Shaping a minibinder for a glyoxalase-like domain-containing protein

How does a small protein grip a surface that mixes strands with helices, and greasy side chains with charged ones? This site on a glyoxalase-like domain-containing protein poses that problem. Covering nonpolar surface generally pays, but any polar group cut off from water needs a new partner.

The target sequence is: MPSAKPRANASLGLEVWAIGSWDELIGLRSQLAAAGRLIEVGDPSVLVGPDAGRYRQYIRVHVRTSEGAR

The starting binder, 85 residues long, is: EEEPEEVIRAVARGEAKLYNEEVEEEEGEGGYVTAAYLVELPETKRIYFVLLIRDPSGRIVALLAIPLIPLSSSFRVRARAIADQ

The two are predicted to dock like this:
Amino acid sequence: MPSAKPRANASLGLEVWAIGSWDELIGLRSQLAAAGRLIEVGDPSVLVGPDAGRYRQYIRVHVRTSEGAR
Amino acid sequence: EEEPEEVIRAVARGEAKLYNEEVEEEEGEGGYVTAAYLVELPETKRIYFVLLIRDPSGRIVALLAIPLIPLSSSFRVRARAIADQ
Repeated sequence: MPSAKPRANASLGLEVWAIGSWDELIGLRSQLAAAGRLIEVGDPSVLVGPDAGRYRQYIRVHVRTSEGAR
Repeated sequence: EEEPEEVIRAVARGEAKLYNEEVEEEEGEGGYVTAAYLVELPETKRIYFVLLIRDPSGRIVALLAIPLIPLSSSFRVRARAIADQ
């Protein structure tokens, strides 16, 4: 028998915005995918000025919550 | 390897070394609060990017511990919960 429903679903949606080098963003996305499911990965924006050579990227991910069901 | 629980315990006990503090407390939809930290675990010396998500009562309901390549001091992140699944 399935248990009683938890208060919310087994996952939580997150919006993530990150600024970093390409390697840093690749690492972030890889680990978010390991911790949950990537829903959307936006096109990176190339930054200028003090952050030249860095990128800003939007990511949506569903992560498992501690309140989740089995 | 399952280090997320070790990261949670380290942060909760104050045993993790902060690498760079960037805290964004912005209430997202549904009243969840997210915060981000850079944490060095003392036992493994690994550096983690940590997102903590709390529900409206302040209880931690999710933690992402991301073992990253060495992060630069200019790395920034903002996260918030969304009601959309």

None of these binders has been made or assayed, so every structure and binding outcome is a prediction. Each design is built on the current lead, the best so far, and compared with it.

Q: How would you characterise the predicted effect of S72Y on binding?

A: Unfavourable. Ser72, in a binder loop, hydrogen-bonds to target Glu24 through both backbone and side chain. With tyrosine, the binder cannot be placed reliably, so we can only infer that the ring is too large for this close polar contact. Serine stays.

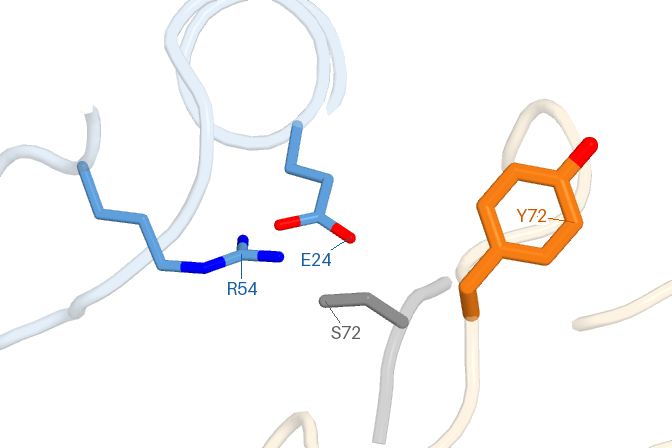
S72Y laid onto the earlier pose, with the old side chain gray, the new one orange, and target Glu24 and Arg54 blue. In every panel, a dashed line is a polar contact in that particular model; the discussion ignores those that don't recur across predictions.

Q: Where does L64R land relative to the current lead?

A: On par in predicted binding. Leu64, on the binder's fourth strand, rests against target Val63. Arginine instead touches target Ala35 and hydrogen-bonds to the target backbone at Ala35 and Arg64. The pose shifts, and binder Val61 loses its backbone pairing with target Ser66. Gains and losses may cancel, and leucine is retained.

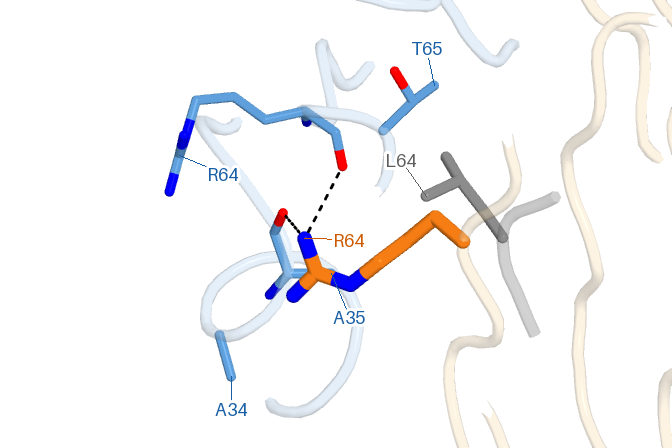
L64R with the old binder laid onto the new pose, beside target Ala34, Ala35, Arg64 and Thr65.

Q: Could you tell me whether L71Y tends to improve or spoil modelled binding?

A: It seems to do neither. Binder loop residue Leu71 leans on target Glu24, which tyrosine only grazes. That packing probably contributes little, and the lead is unchanged.

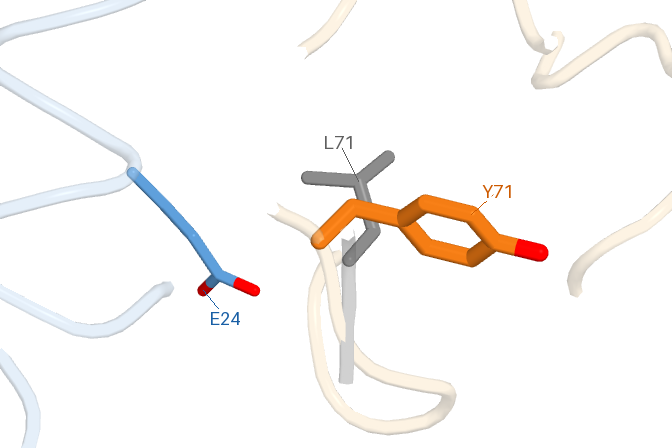
L71Y beside target Glu24.

Q: Would the binder be expected to bind better or worse after L68P?

A: Neither; it should be similar. Binder Leu68 covers target Leu28, whereas proline only brushes target Gln31. The neighbouring binder loop residue, Ile69, takes over the Leu28 contact, which may compensate. Leu68 stays.

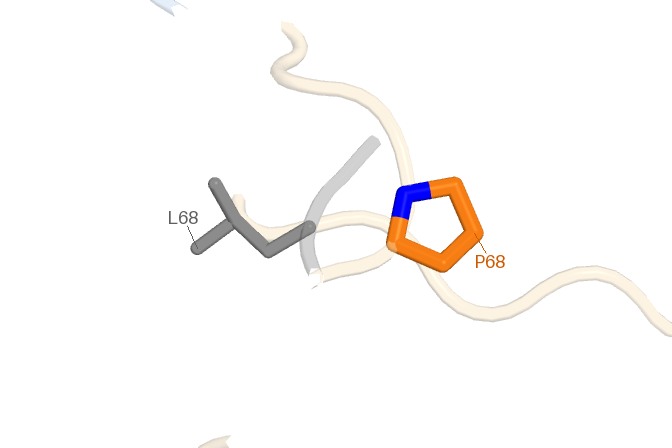
L68P with the old binder laid onto the new pose and no target residue near enough to draw.

Q: Does I53L confer improved recognition of the target?

A: No; predicted recognition is about the same. Ile53, on the binder's third strand, meets target Leu12 and Leu14. Leucine keeps only Leu12, while binder Leu68 picks up target Gln31. Either nonpolar shape seems acceptable, and isoleucine remains.

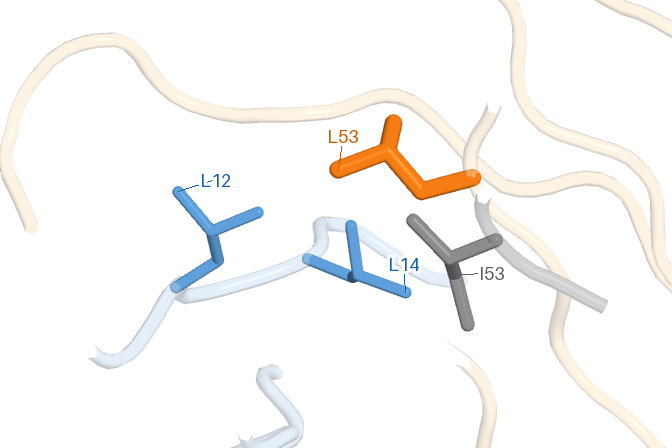
I53L beside target Leu12 and Leu14.

Q: Is the computed effect of A83L on affinity positive, negative or null?

A: Positive. Ala83, on the binder's fifth strand, makes no lasting contact, but leucine reaches target Leu12. Burying these greasy side chains together plausibly explains the gain. This design becomes the current lead.

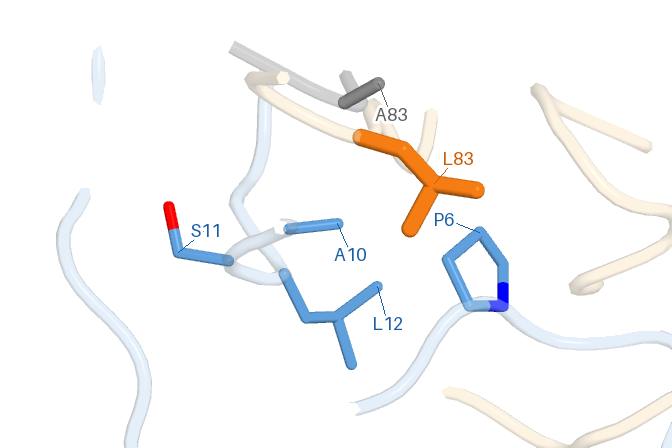
A83L among target Pro6, Ala10, Ser11 and Leu12.

Q: How would you describe the predicted effect of R76G?

A: Strongly unfavourable. Binder Arg76 pairs its backbone with target Ile19, packs against that residue and forms a salt bridge with target Asp51, although the target's like-charged Arg54 is close. The glycine design has no dependable pose. Removing the side chain and loosening the fifth strand may both hurt. Arginine stays.

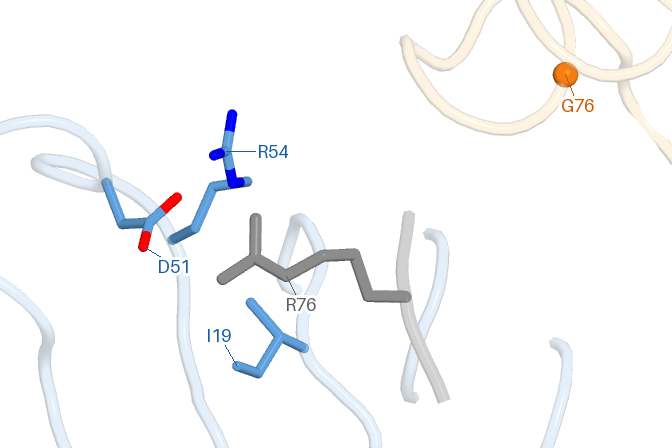
R76G laid onto the earlier pose, with target Ile19, Asp51 and Arg54.

Q: Where does I82Y stand against the current lead?

A: About level in modelled binding. Binder Ile82 pairs its backbone with target Gly13 and lies against Gly13, Glu15 and Arg60. Tyrosine preserves all this and adds target Leu14. The ring apparently fits without offering an advantage, so isoleucine is kept.

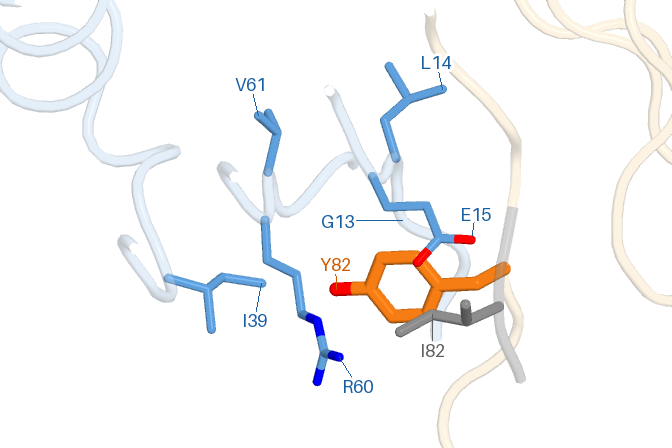
I82Y with target Gly13, Leu14, Glu15, Ile39, Arg60 and Val61.

Q: Is D84L predicted to improve or spoil binding?

A: To improve it. In the current lead, binder Asp84 offers just a backbone hydrogen bond to target Ser11. Leucine keeps it and nestles against target Ser11, Gly13, Ile39 and His62. A nonpolar group probably suits this patch because it sheds water more easily than a carboxylate, though contacts also change elsewhere. D84L is carried forward.

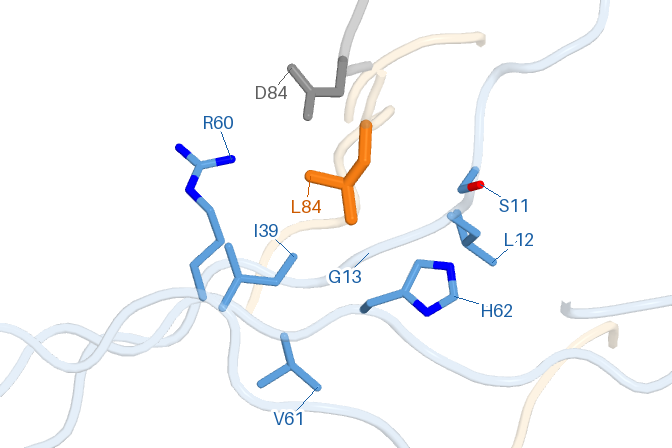
D84L with target residues including Ser11, Gly13, Ile39, Arg60 and His62.

Q: Would predicted binding be better or worse after I60N?

A: Worse, apparently. Binder loop residue Ile60 only skims target Ser66, and asparagine finds no steady partner. Elsewhere, packing is gained at target Leu14 and Val63 and lost at Gln31, Ala35 and Arg54. These contacts do not clearly explain the decline. Isoleucine stays.

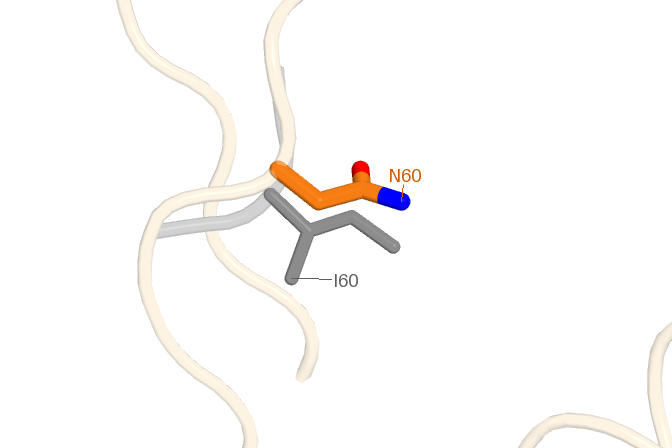
I60N with the old binder laid onto the new pose and no target residue within drawing range.

Q: Does I69P improve modelled recognition of the target?

A: No; it is essentially unaffected. Binder Ile69 has no persistent contact, while proline settles against Gly27 in a target helix. Other contacts come and go, including a lost backbone pairing between binder Val61 and target Ser66, perhaps leaving no net benefit. The lead stands.

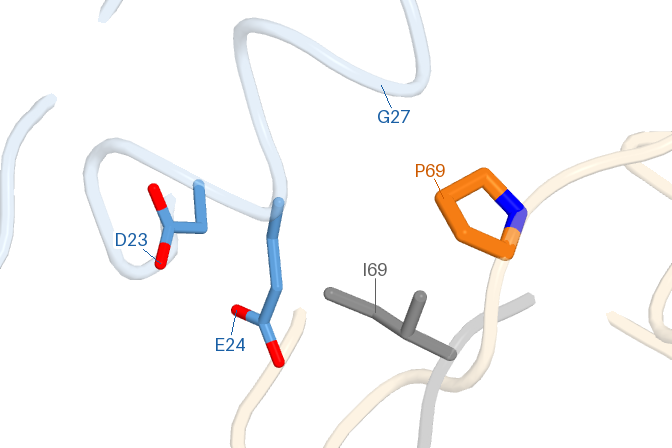
I69P beside target Asp23, Glu24 and Gly27.

Q: Is the expected effect of L83Y on affinity positive, negative or null?

A: Negative. Binder Leu83 now only brushes target Ala10 and Ser11. Tyrosine contacts target Arg7, Ala10 and Leu12 and hydrogen-bonds to the Arg7 backbone, but binder Val61 and Leu64 lose contacts. Since leucine outranks both alanine and tyrosine, a medium-sized nonpolar group may fit best. Leucine remains.

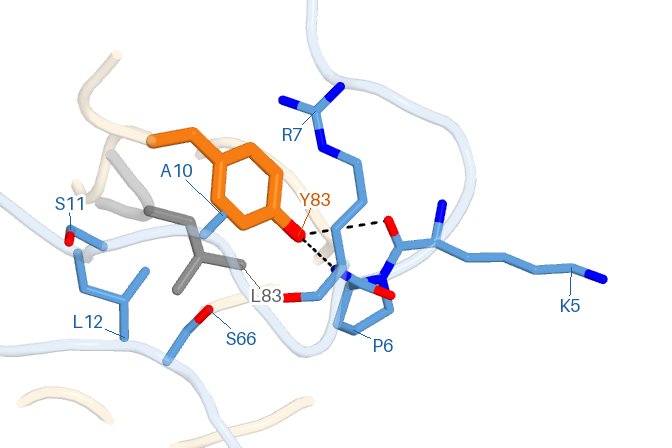
L83Y with target residues including Arg7, Ala10, Ser11 and Leu12.

Q: How would you characterise the computed effect of F49L on binding?

A: Favourable. Phe49, on the binder's third strand, has no steady contact in the current lead, and leucine scarcely reaches target Leu28. The benefit may be indirect: binder Thr34 and Leu51 now meet target Leu14, and binder Ile53 meets target Val63, although other contacts disappear. F49L joins the lead.

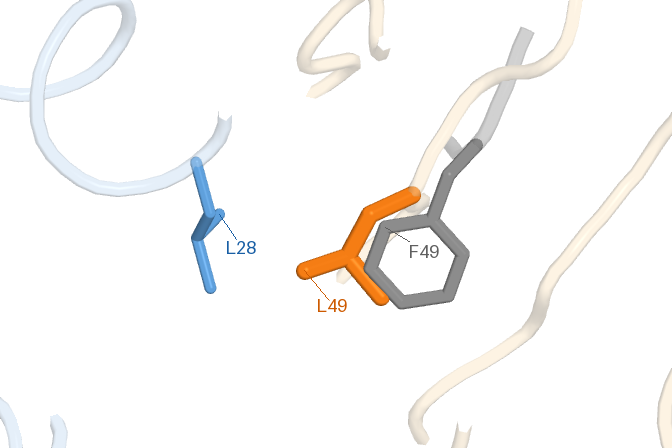
F49L beside target Leu28.

Q: Where does I69F+I82Y+L84D land relative to the current lead?

A: Far below it in predicted binding. In the lead, binder Ile69 grazes target Asp23, binder Ile82 lies along target Gly13 to Glu15, and binder Leu84 covers the patch around target Ile39 and His62. The new design yields no trustworthy pose. Undoing the helpful D84L is a reasonable suspect, but the mutations arrive together and none can be blamed alone. All are set aside.

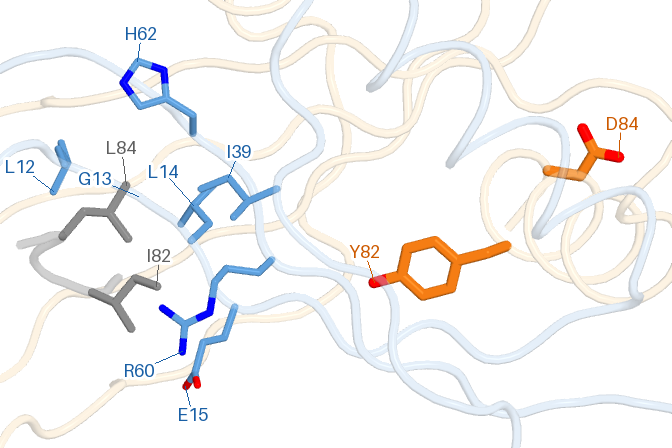
I82Y and L84D laid onto the earlier pose, with target Leu12 to Glu15, Ile39, Arg60 and His62.

Q: Could you say whether R78F tends to improve or spoil predicted binding?

A: Neither, it seems. At binder position 78, both arginine and phenylalanine pair their backbone with target Trp17 and lie against it, suggesting that the charge is dispensable. Binder Phe75 loses touch with target Ile19 at no evident cost. Arginine is kept.

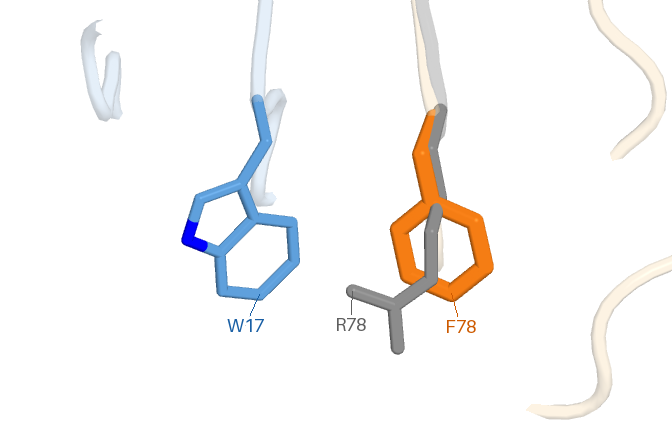
R78F beside target Trp17.

Q: Would you expect better or worse binding after L51F+L63A+I69P?

A: Better, by prediction. Binder Leu51 touches target Leu14, and phenylalanine spans both Leu14 and Val16. Binder Leu63 has no steady contact, while alanine grazes target Val63 and Arg70. Binder Pro69 replaces a glancing contact at target Asp23 with packing against Gly27. Wider coverage of the greasy target strand may help, especially as binder Ala79 also reaches Val16. Still, I69P alone is neutral in an earlier lead and the others are never tried separately, so the credit belongs to the set, which is carried forward.

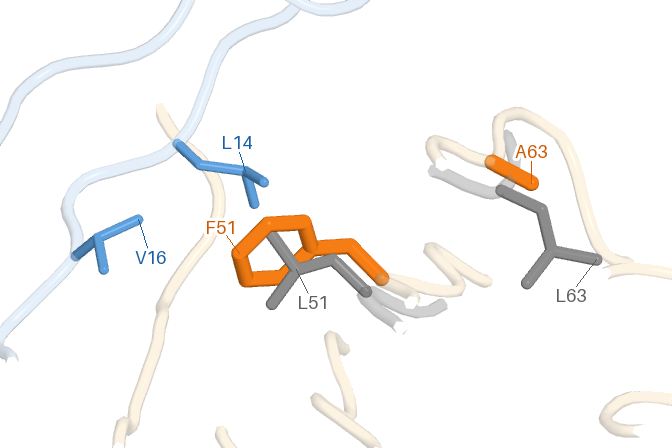
L51F and L63A with target Leu14 and Val16.

Q: Does F75N confer improved recognition of the target?

A: No, predicted recognition worsens. Binder loop residue Phe75 presses against target Glu24, whereas asparagine only skims target Ile19, Gly20 and Glu24. The small polar amide probably fills this space less well, despite a new contact between binder Leu49 and target Leu28. Phenylalanine stays.

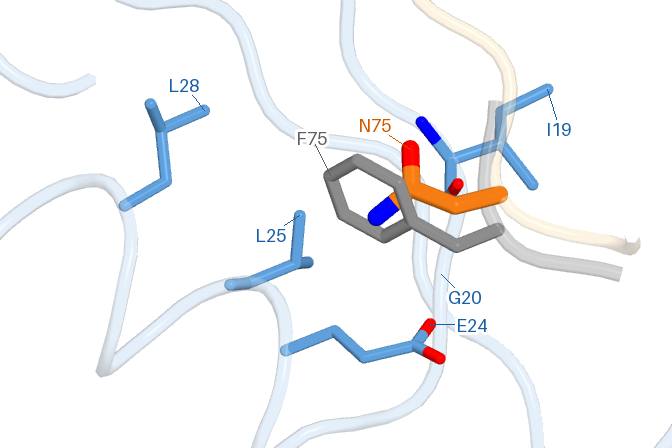
F75N with target Ile19, Gly20, Glu24, Leu25 and Leu28.

The best design overall carries F49L+L51F+L63A+I69P+A83L+D84L. Its interface is confidently modelled, and it is predicted to bind far better than the starting binder.

Its sequence is: EEEPEEVIRAVARGEAKLYNEEVEEEEGEGGYVTAAYLVELPETKRIYLVFLIRDPSGRIVAALAIPLPPLSSSFRVRARAILLQ

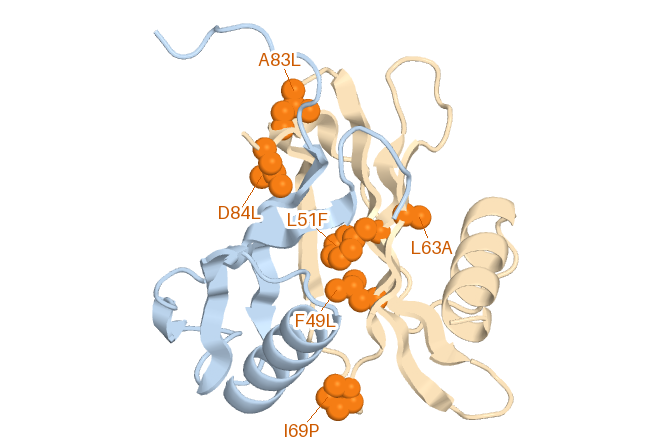
The whole final complex, with the target pale blue, the binder pale orange, and side chains that differ from the start as orange spheres.

What does this target want from a binder? The predictions favour a strand whose positions 76, 78, 80, 82 and 84 pair, backbone to backbone, with target Ile19, Trp17, Glu15, Gly13 and Ser11. Binder Arg76 and Arg80 add salt bridges to target Asp51 and Glu15, respectively. Leucine is preferred at binder positions 83 and 84, while 78 and 82 each tolerate an aromatic ring as a lone mutation.

Alongside that strand, the favoured design covers target Leu12, Leu14 and Val16 with nonpolar side chains at binder positions 51 and 53, and has leucine at 49. It meets target Glu24 with a small hydrogen-bonding serine at binder position 72 and a bulky phenylalanine at 75. The predictions advise against giving the binder glycine at 76, tyrosine at 72 or 83, asparagine at 60 or 75, or aspartate at 84.